Substitutions in a minibinder against methylated-DNA--protein-cysteine methyltransferase

The target was methylated-DNA--protein-cysteine methyltransferase from Actinomycetes, possibly a single domain of it.

Target sequence: MRLLVSSPVGALGVHVEAGTVVGVRFGATAGTSEPHPVRDELNAYFAGALTSFTTPMEFRGGSAFERAVWAEIAQIPYGETVTYGQIATALGDPGAARAVGTACNHNPLPVVVACHRVVGAGGKMVGFGGGLDRKRRLLELEARVTFQRSWG

Starting binder sequence: MSRRESRFRRALINAARIHASIFFWENRDRPDSAYSEVRVGDFVFEFRRDDGRFRQRVYRRSDGEGLQ

Folding the sequences together gives this model.
Amino acid sequence: MRLLVSSPVGALGVHVEAGTVVGVRFGATAGTSEPHPVRDELNAYFAGALTSFTTPMEFRGGSAFERAVWAEIAQIPYGETVTYGQIATALGDPGAARAVGTACNHNPLPVVVACHRVVGAGGKMVGFGGGLDRKRRLLELEARVTFQRSWG
Amino acid sequence: MSRRESRFRRALINAARIHASIFFWENRDRPDSAYSEVRVGDFVFEFRRDDGRFRQRVYRRSDGEGLQ
Repeated sequence: MRLLVSSPVGALGVHVEAGTVVGVRFGATAGTSEPHPVRDELNAYFAGALTSFTTPMEFRGGSAFERAVWAEIAQIPYGETVTYGQIATALGDPGAARAVGTACNHNPLPVVVACHRVVGAGGKMVGFGGGLDRKRRLLELEARVTFQRSWG
Repeated sequence: MSRRESRFRRALINAARIHASIFFWENRDRPDSAYSEVRVGDFVFEFRRDDGRFRQRVYRRSDGEGLQ
């Protein structure tokens, strides 16, 4: 099943198999508008009402290194960022920041697995499979929501 | 410090980092002089480059002026 989901970052294509999200793509032009739990979560996320996805997801493909990077990215809290170097260190290879960046760009589940939360040294915005304008918008949303909710 | 105050400080720091990252990206072609500000509720995140030097400031607007 392929869903077409409208969003502030353009239409999202969501590939679902047996209730599990196995792909997310930016700039989709085709798909069903049928009700589905992942559509509801994406709508809530972009409305600022959801900070963690609960829909099952699965990485189909990618190297062992890539899957390890994506699993580490999945642990980054909403409204926070980490650097490529921090992920490389967490994986036991502190020299691998560049390879981590490449793996981030290959993330098959952007938005739901939050590779937009990974930034360069000093917070430099580099690398995002959906383009840096989309990365900016995702980060801007999360910063606003988290800050407003922490204040009251 | 309360847990709410700690969460607020963490969220403030994270928001400033994120908006600074956005400022660097959006003004990458303006190495000498650039300015932007972001308002979130009563708070203003101010970012600037003056003579090539980056500065940032976060402050709460005066209740008497900023909310009209």

All structures and effects on binding were predicted by computation, and none was measured experimentally.

1. The starting binder was the first template, and it received F8R/E26L. In its helix, F8 lay against target F147, S150 and W151, while E26 formed a salt bridge with target R136. Once both substitutions were introduced, it became a far weaker binder in the prediction. No reliable pose emerged, so the loss of aromatic packing, of the salt bridge or of both could have been responsible.

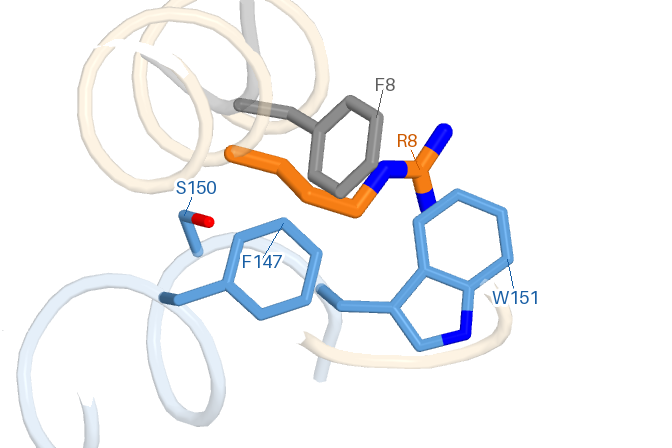
F8R overlaid on the earlier pose near target F147, S150 and W151, with the old side chain gray, the new one orange and target residues blue. These views use one predicted model apiece and draw its polar contacts as dashes; the text follows the consensus of the predictions, so the two can differ.

2. R4Y changed a residue early in the binder helix that had no consistent contact with the target. With R4Y, the binder's predicted hold loosened. The design could not be placed with confidence, and the contacts did not explain the loss.

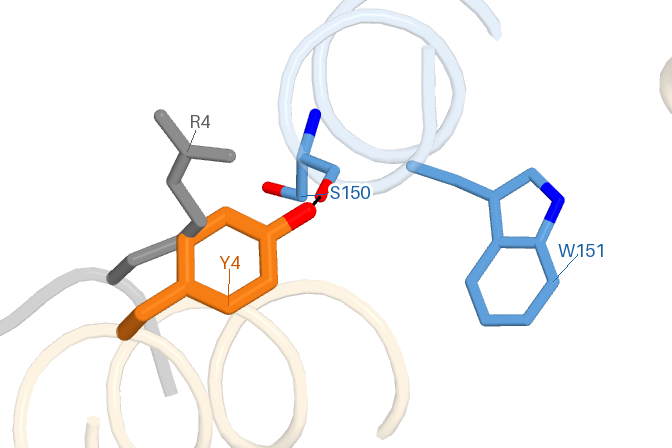
R4Y with target S150 and W151.

3. S21I replaced a helix serine that touched target G123 and hydrogen-bonded to its backbone. This variant was predicted to be a far stronger binder than the template. I21 gave up the hydrogen bond but reached target V119 and M125 as well as G123, and covering those nonpolar side chains probably more than repaid the loss. This design became the template.

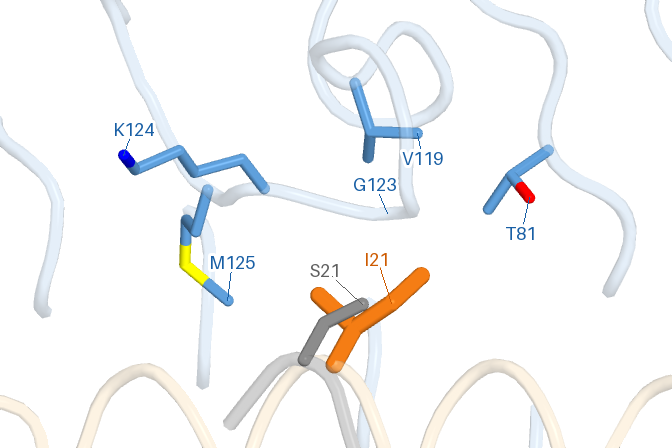
S21I with target V119, G123 and M125.

4. R7Q/I18W altered two helix residues: R7 grazed target S150, and I18 sat against target G79, T81, L139 and A143. When the binder was modified this way, its computed affinity fell sharply. There was no dependable pose to inspect. Tryptophan may have been too large for the space isoleucine filled, although its effect was not separated from that of R7Q.

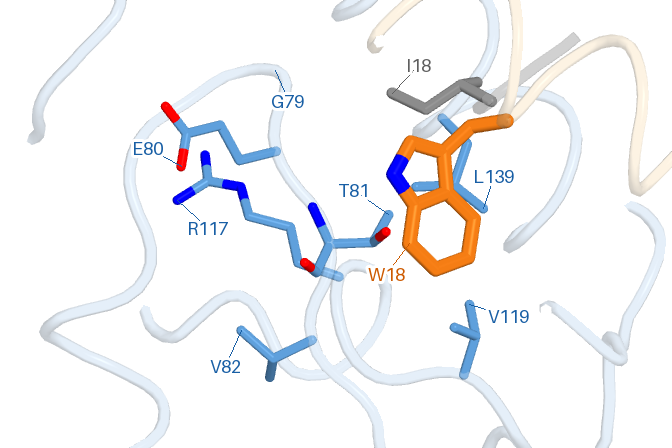
I18W overlaid on the earlier pose, with target residues including G79, T81 and L139.

5. R17T shortened a helix residue that only brushed target T81. Upon this substitution, the complex was predicted to form less readily. T17 brushed T81 too, so the contacts left the result unexplained.

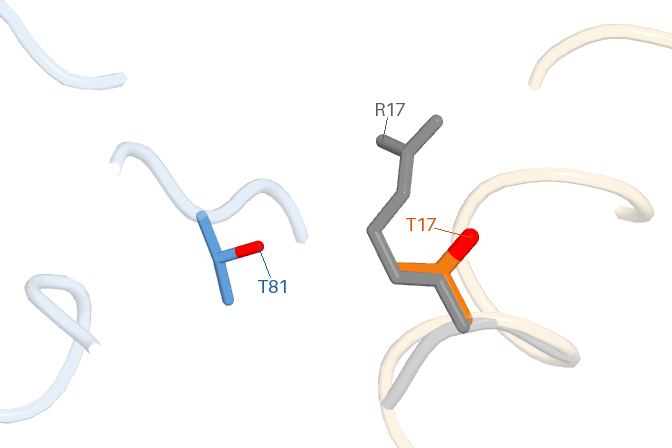
R17T beside target T81.

6. F45W enlarged a ring on the binder's second strand that rested on target F147. Once it was introduced, the design became a weaker binder in the model. W45 still met F147 and gained no other partner, which suggested that the extra bulk was harder to accommodate and brought nothing in return.

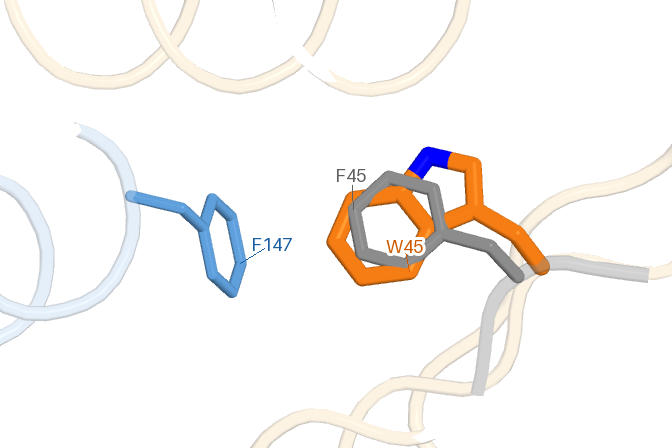
F45W beside target F147.

7. N14H changed a helix residue in marginal contact with target loop residues G79 and E80. With N14H, the predicted hold on the target was essentially unchanged. H14 made fuller contact with E80, apparently to little benefit, and the template kept N14.

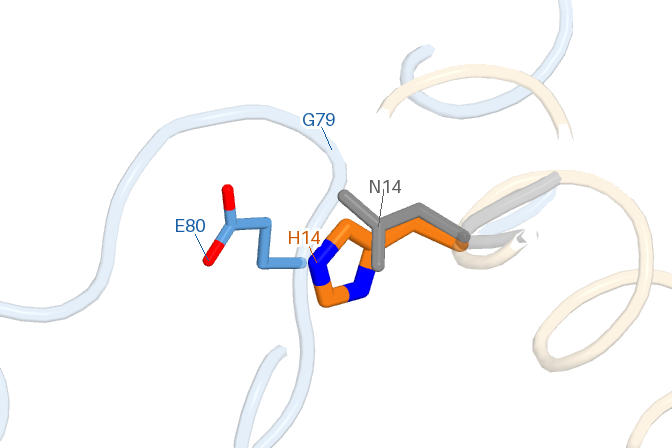
N14H with target G79 and E80.

8. N14E/V40I changed the same asparagine, near target G79 and E80, along with a first-strand valine that contacted target F147 and Q148. As a variant of the template, it was a much weaker predicted binder. E14 skimmed target G79, E80 and T81, while I40 added target R144 to the valine's contacts. Repulsion between binder E14 and target E80 was plausible, as was crowding by I40, but neither was tested alone.

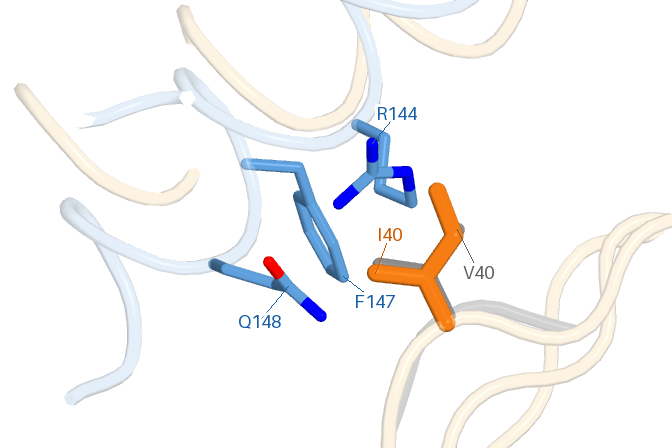
V40I with target R144, F147 and Q148.

9. A15L enlarged a helix alanine that lay against target F147. With the binder so modified, its predicted affinity dropped steeply. L15 touched target A143, R144 and F147. Binder N14 and R17 gained hydrogen bonds to the target's G79 backbone and T81, respectively, and binder H19 met target E140. However, binder I18 lost target T81, I21 lost V119, and V40 lost Q148. Leucine probably acted as a wedge, disturbing packing that was worth more than the new contacts.

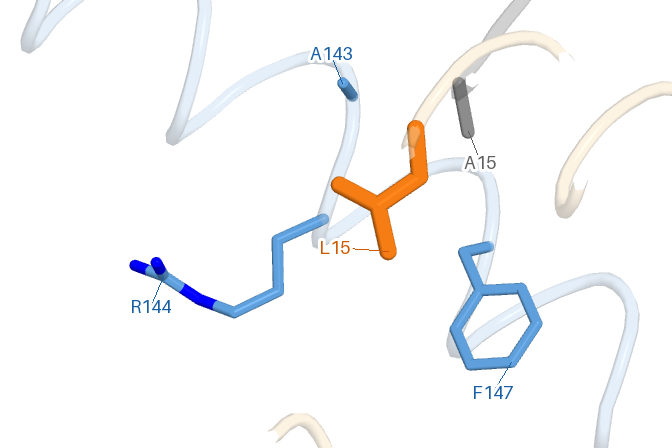
A15L with target A143, R144 and F147.

10. E26N/F43S replaced the helix glutamate paired with target R136 and a second-strand phenylalanine that lay on target F147 and W151. Upon these substitutions, the modelled complex formed far less readily. N26 hardly reached R136, S43 had no stable contact, and the pose shifted. Binder A15 picked up target A143 and T146, and I22 picked up L139, but binder F8 and F45 lost target F147, and V40 lost Q148. Removing a salt bridge and an aromatic contact together likely unseated the binder, with the share of each unknown.

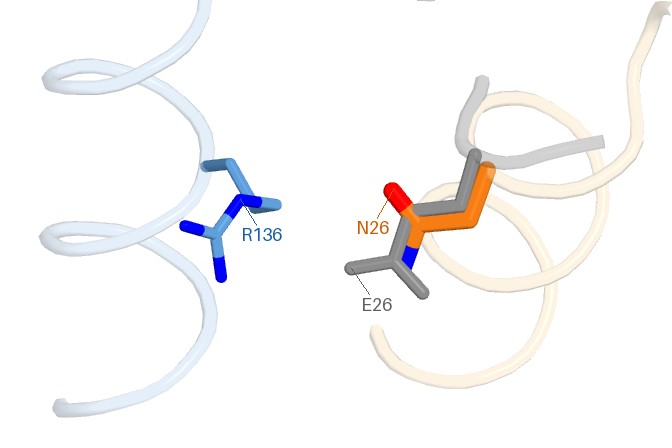
E26N beside target R136.

11. H19F replaced a helix histidine that lightly touched target E140 and A143. Once H19F was introduced, the design became a tighter predicted binder. F19 settled against target A143 and R144, and binder R39 gained a backbone hydrogen bond to R144. A nonpolar ring probably suited the alanine methyl and the arginine's aliphatic stem better than histidine did. The template now carried H19F/S21I.

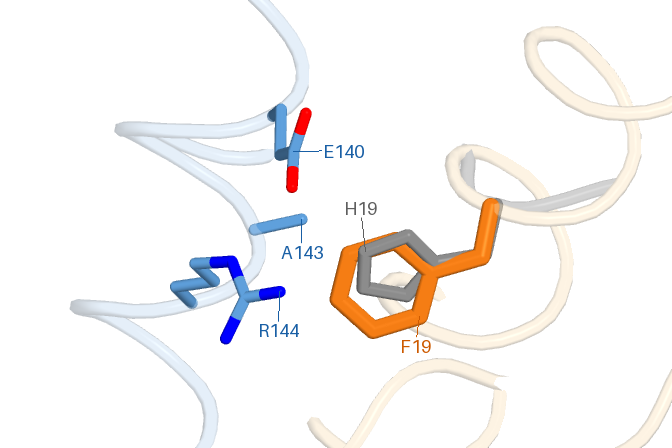
H19F with target E140, A143 and R144.

12. F8R/N14S changed binder F8, then resting on target F147 and W151, and N14, which grazed target G79 and E80. With this pair, the computed hold on the target tightened. R8 lay along target S150 and W151, hydrogen-bonded to the S150 backbone and made a backbone hydrogen bond with W151, while S14 remained marginal. Binder L12 gained target W151 and A15 gained A143, whereas binder A11 lost target F147 and R60 lost W151. The new hydrogen bonds may have helped, though neither substitution was isolated. The result also cast suspicion on E26L in design 1, albeit on a different template. Both substitutions were carried forward.

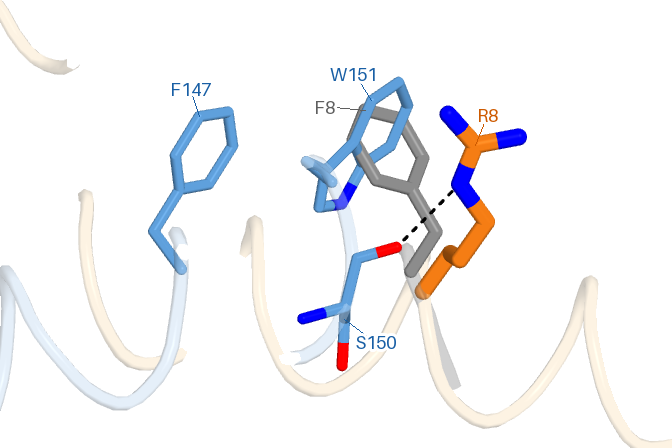
F8R with target F147, S150 and W151.

13. A11L/F43M altered a helix alanine touching target T146 and the strand phenylalanine on target F147 and W151. This variant was predicted to be a weaker binder than the template. L11 contacted target S150 instead, and M43 kept both partners. Binder S14 gained a hydrogen bond to the target's G79 backbone, but R8 lost both its hydrogen bonds and its packing with S150. Leucine may have displaced R8, though methionine could also have contributed to the loss.

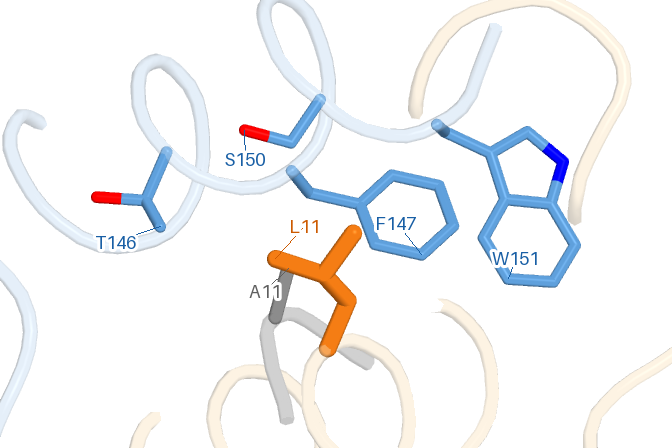
A11L with target T146, F147, S150 and W151.

14. F19L exchanged the helix ring lying against target A143 and R144 for an aliphatic side chain. Through this modification, predicted affinity held steady. L19 retained only A143, while binder I22 gained target L139. Position 19 thus seemed to need hydrophobic character more than a ring. The template kept F19.

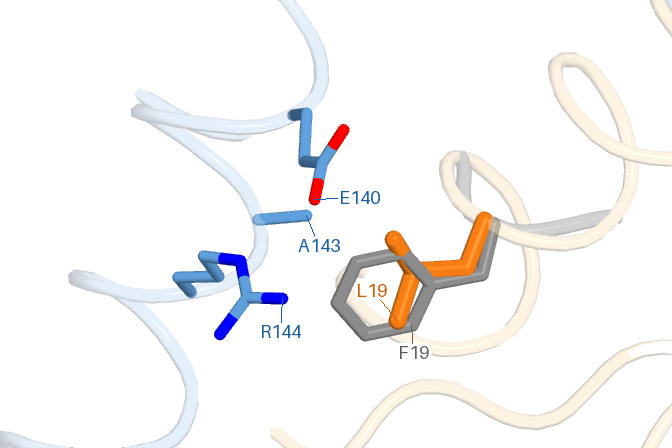
F19L with target E140, A143 and R144.

15. F43Y added a hydroxyl to the strand ring contacting target F147 and W151. Upon F43Y, the complex was expected to form about as readily as before. Y43 preserved both contacts, suggesting that the hydroxyl was tolerated but added nothing, and F43 stayed.

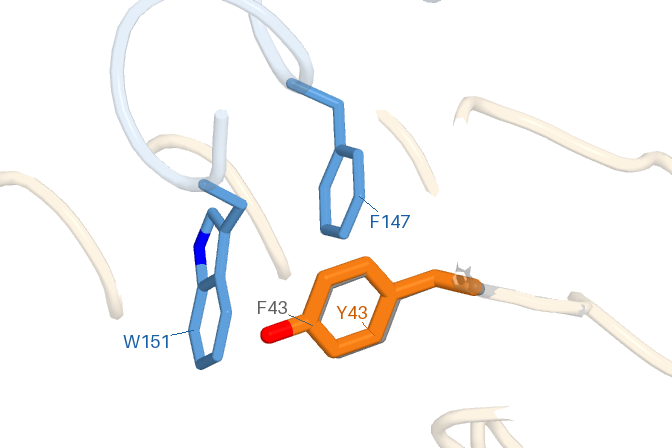
F43Y with target F147 and W151.

16. I18E/F19Y changed neighbors in the binder helix: I18 nestled among target G79, T81, L139 and A143, and F19 lay on A143 and R144. Once the pair was introduced, the design became a far weaker binder by prediction. No trustworthy pose was obtained. Burying a charge against L139 and A143 seemed the likelier cost, but an effect of the tyrosine could not be excluded.

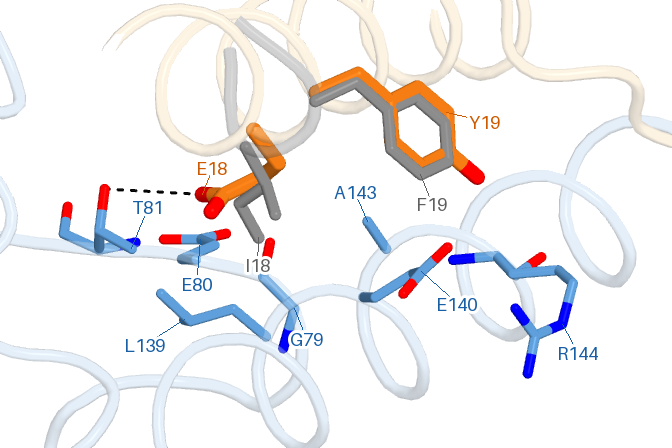
I18E/F19Y with target residues including T81, L139, A143 and R144.

17. R39E reversed the charge of a first-strand residue that made a backbone hydrogen bond to target R144. With R39E, the modelled hold was about the same. E39 kept the bond, as might be expected of an interaction that did not use its side chain. The template retained R39.

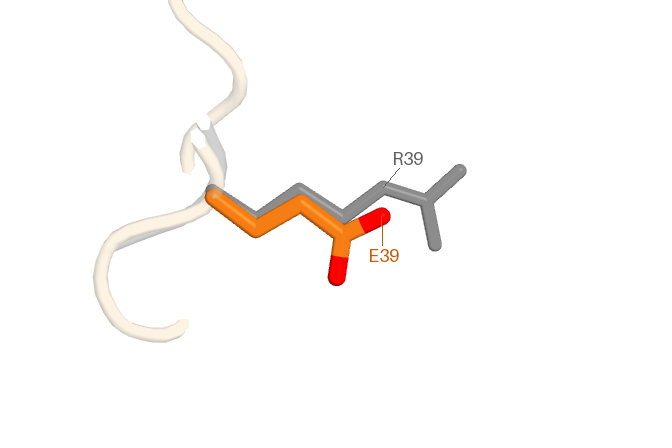
R39E, with no target residue near enough to be drawn.

18. I21Y replaced the helix isoleucine that covered target V119, G123 and M125. As a variant of the template, it was a weaker predicted binder. Y21 kept V119 and G123 but lost M125, so a compact aliphatic group probably fitted this loop surface better than a long, flat ring.

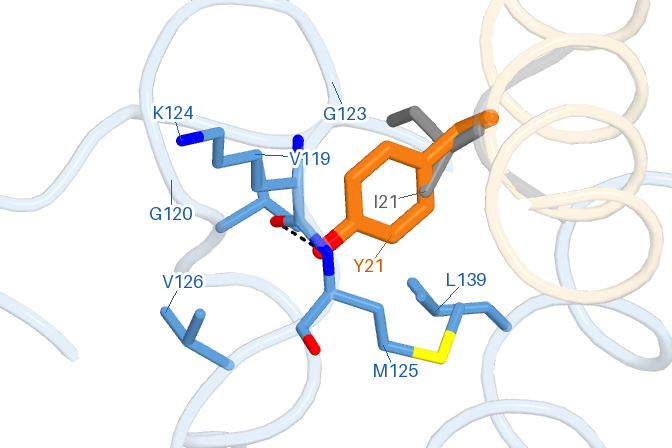
I21Y with target residues including V119, G123 and M125.

19. A15Q lengthened the helix alanine that by then sat against target A143. When the binder was modified through A15Q, its computed affinity fell greatly. Q15 touched target A143, T146 and F147 and hydrogen-bonded to the G79 backbone, but binder R8 lost its packing with target S150, and A11 lost T146. As with leucine, a larger residue here seemed to make its contacts at the expense of others.

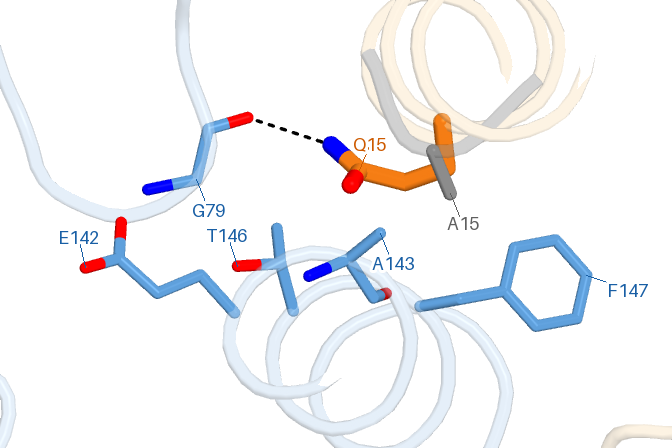
A15Q with target G79, A143, T146 and F147.

The best binder overall was design 12, which carried F8R/N14S/H19F/S21I and was predicted to bind far better than the start, with a confidently modelled interface.

Final binder sequence: MSRRESRRRRALISAARIFAIIFFWENRDRPDSAYSEVRVGDFVFEFRRDDGRFRQRVYRRSDGEGLQ

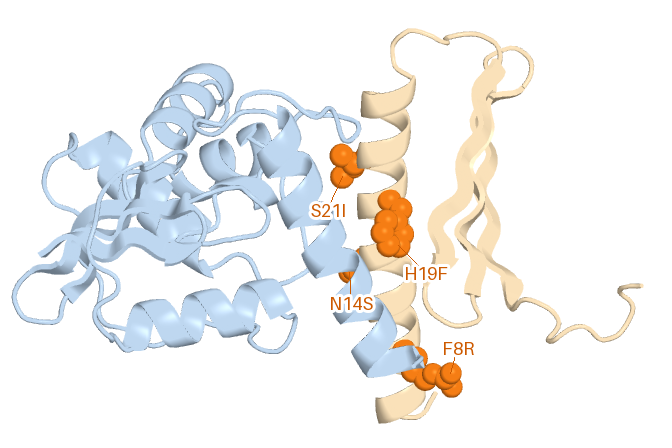
The whole final complex, with the target pale blue, the binder pale orange and side chains that differ from the start as orange spheres.

Against this target, the predictions favored a hydrophobic middle on the binder helix: I18 against target G79, T81, L139 and A143, phenylalanine or leucine at 19 against A143, and I21 against V119, G123 and M125. Further along, binder I22 met target R136 and E140, and W25 met M125 and L132, though neither was varied. Binder E26 supplied a salt bridge to target R136 that looked worth keeping, although it was only replaced in double substitutions.

Around target F147 and W151, the interface was carried by binder L12, V40, F43 and F45, with phenylalanine or tyrosine accepted at 43 and phenylalanine preferred to tryptophan at 45. Binder R8, hydrogen-bonded to target S150 and W151, was favored in combination with S14, and position 39 accepted either charge.

The predictions argued for keeping alanine at binder position 15 and, less certainly, at 11, and for leaving R4 and R17 in place despite their scant contacts. They disfavored serine or tyrosine at 21 and, on the evidence of paired substitutions, a very bulky or charged residue at 18. Extra contacts were best avoided when they came from bulk that disturbed the existing fit.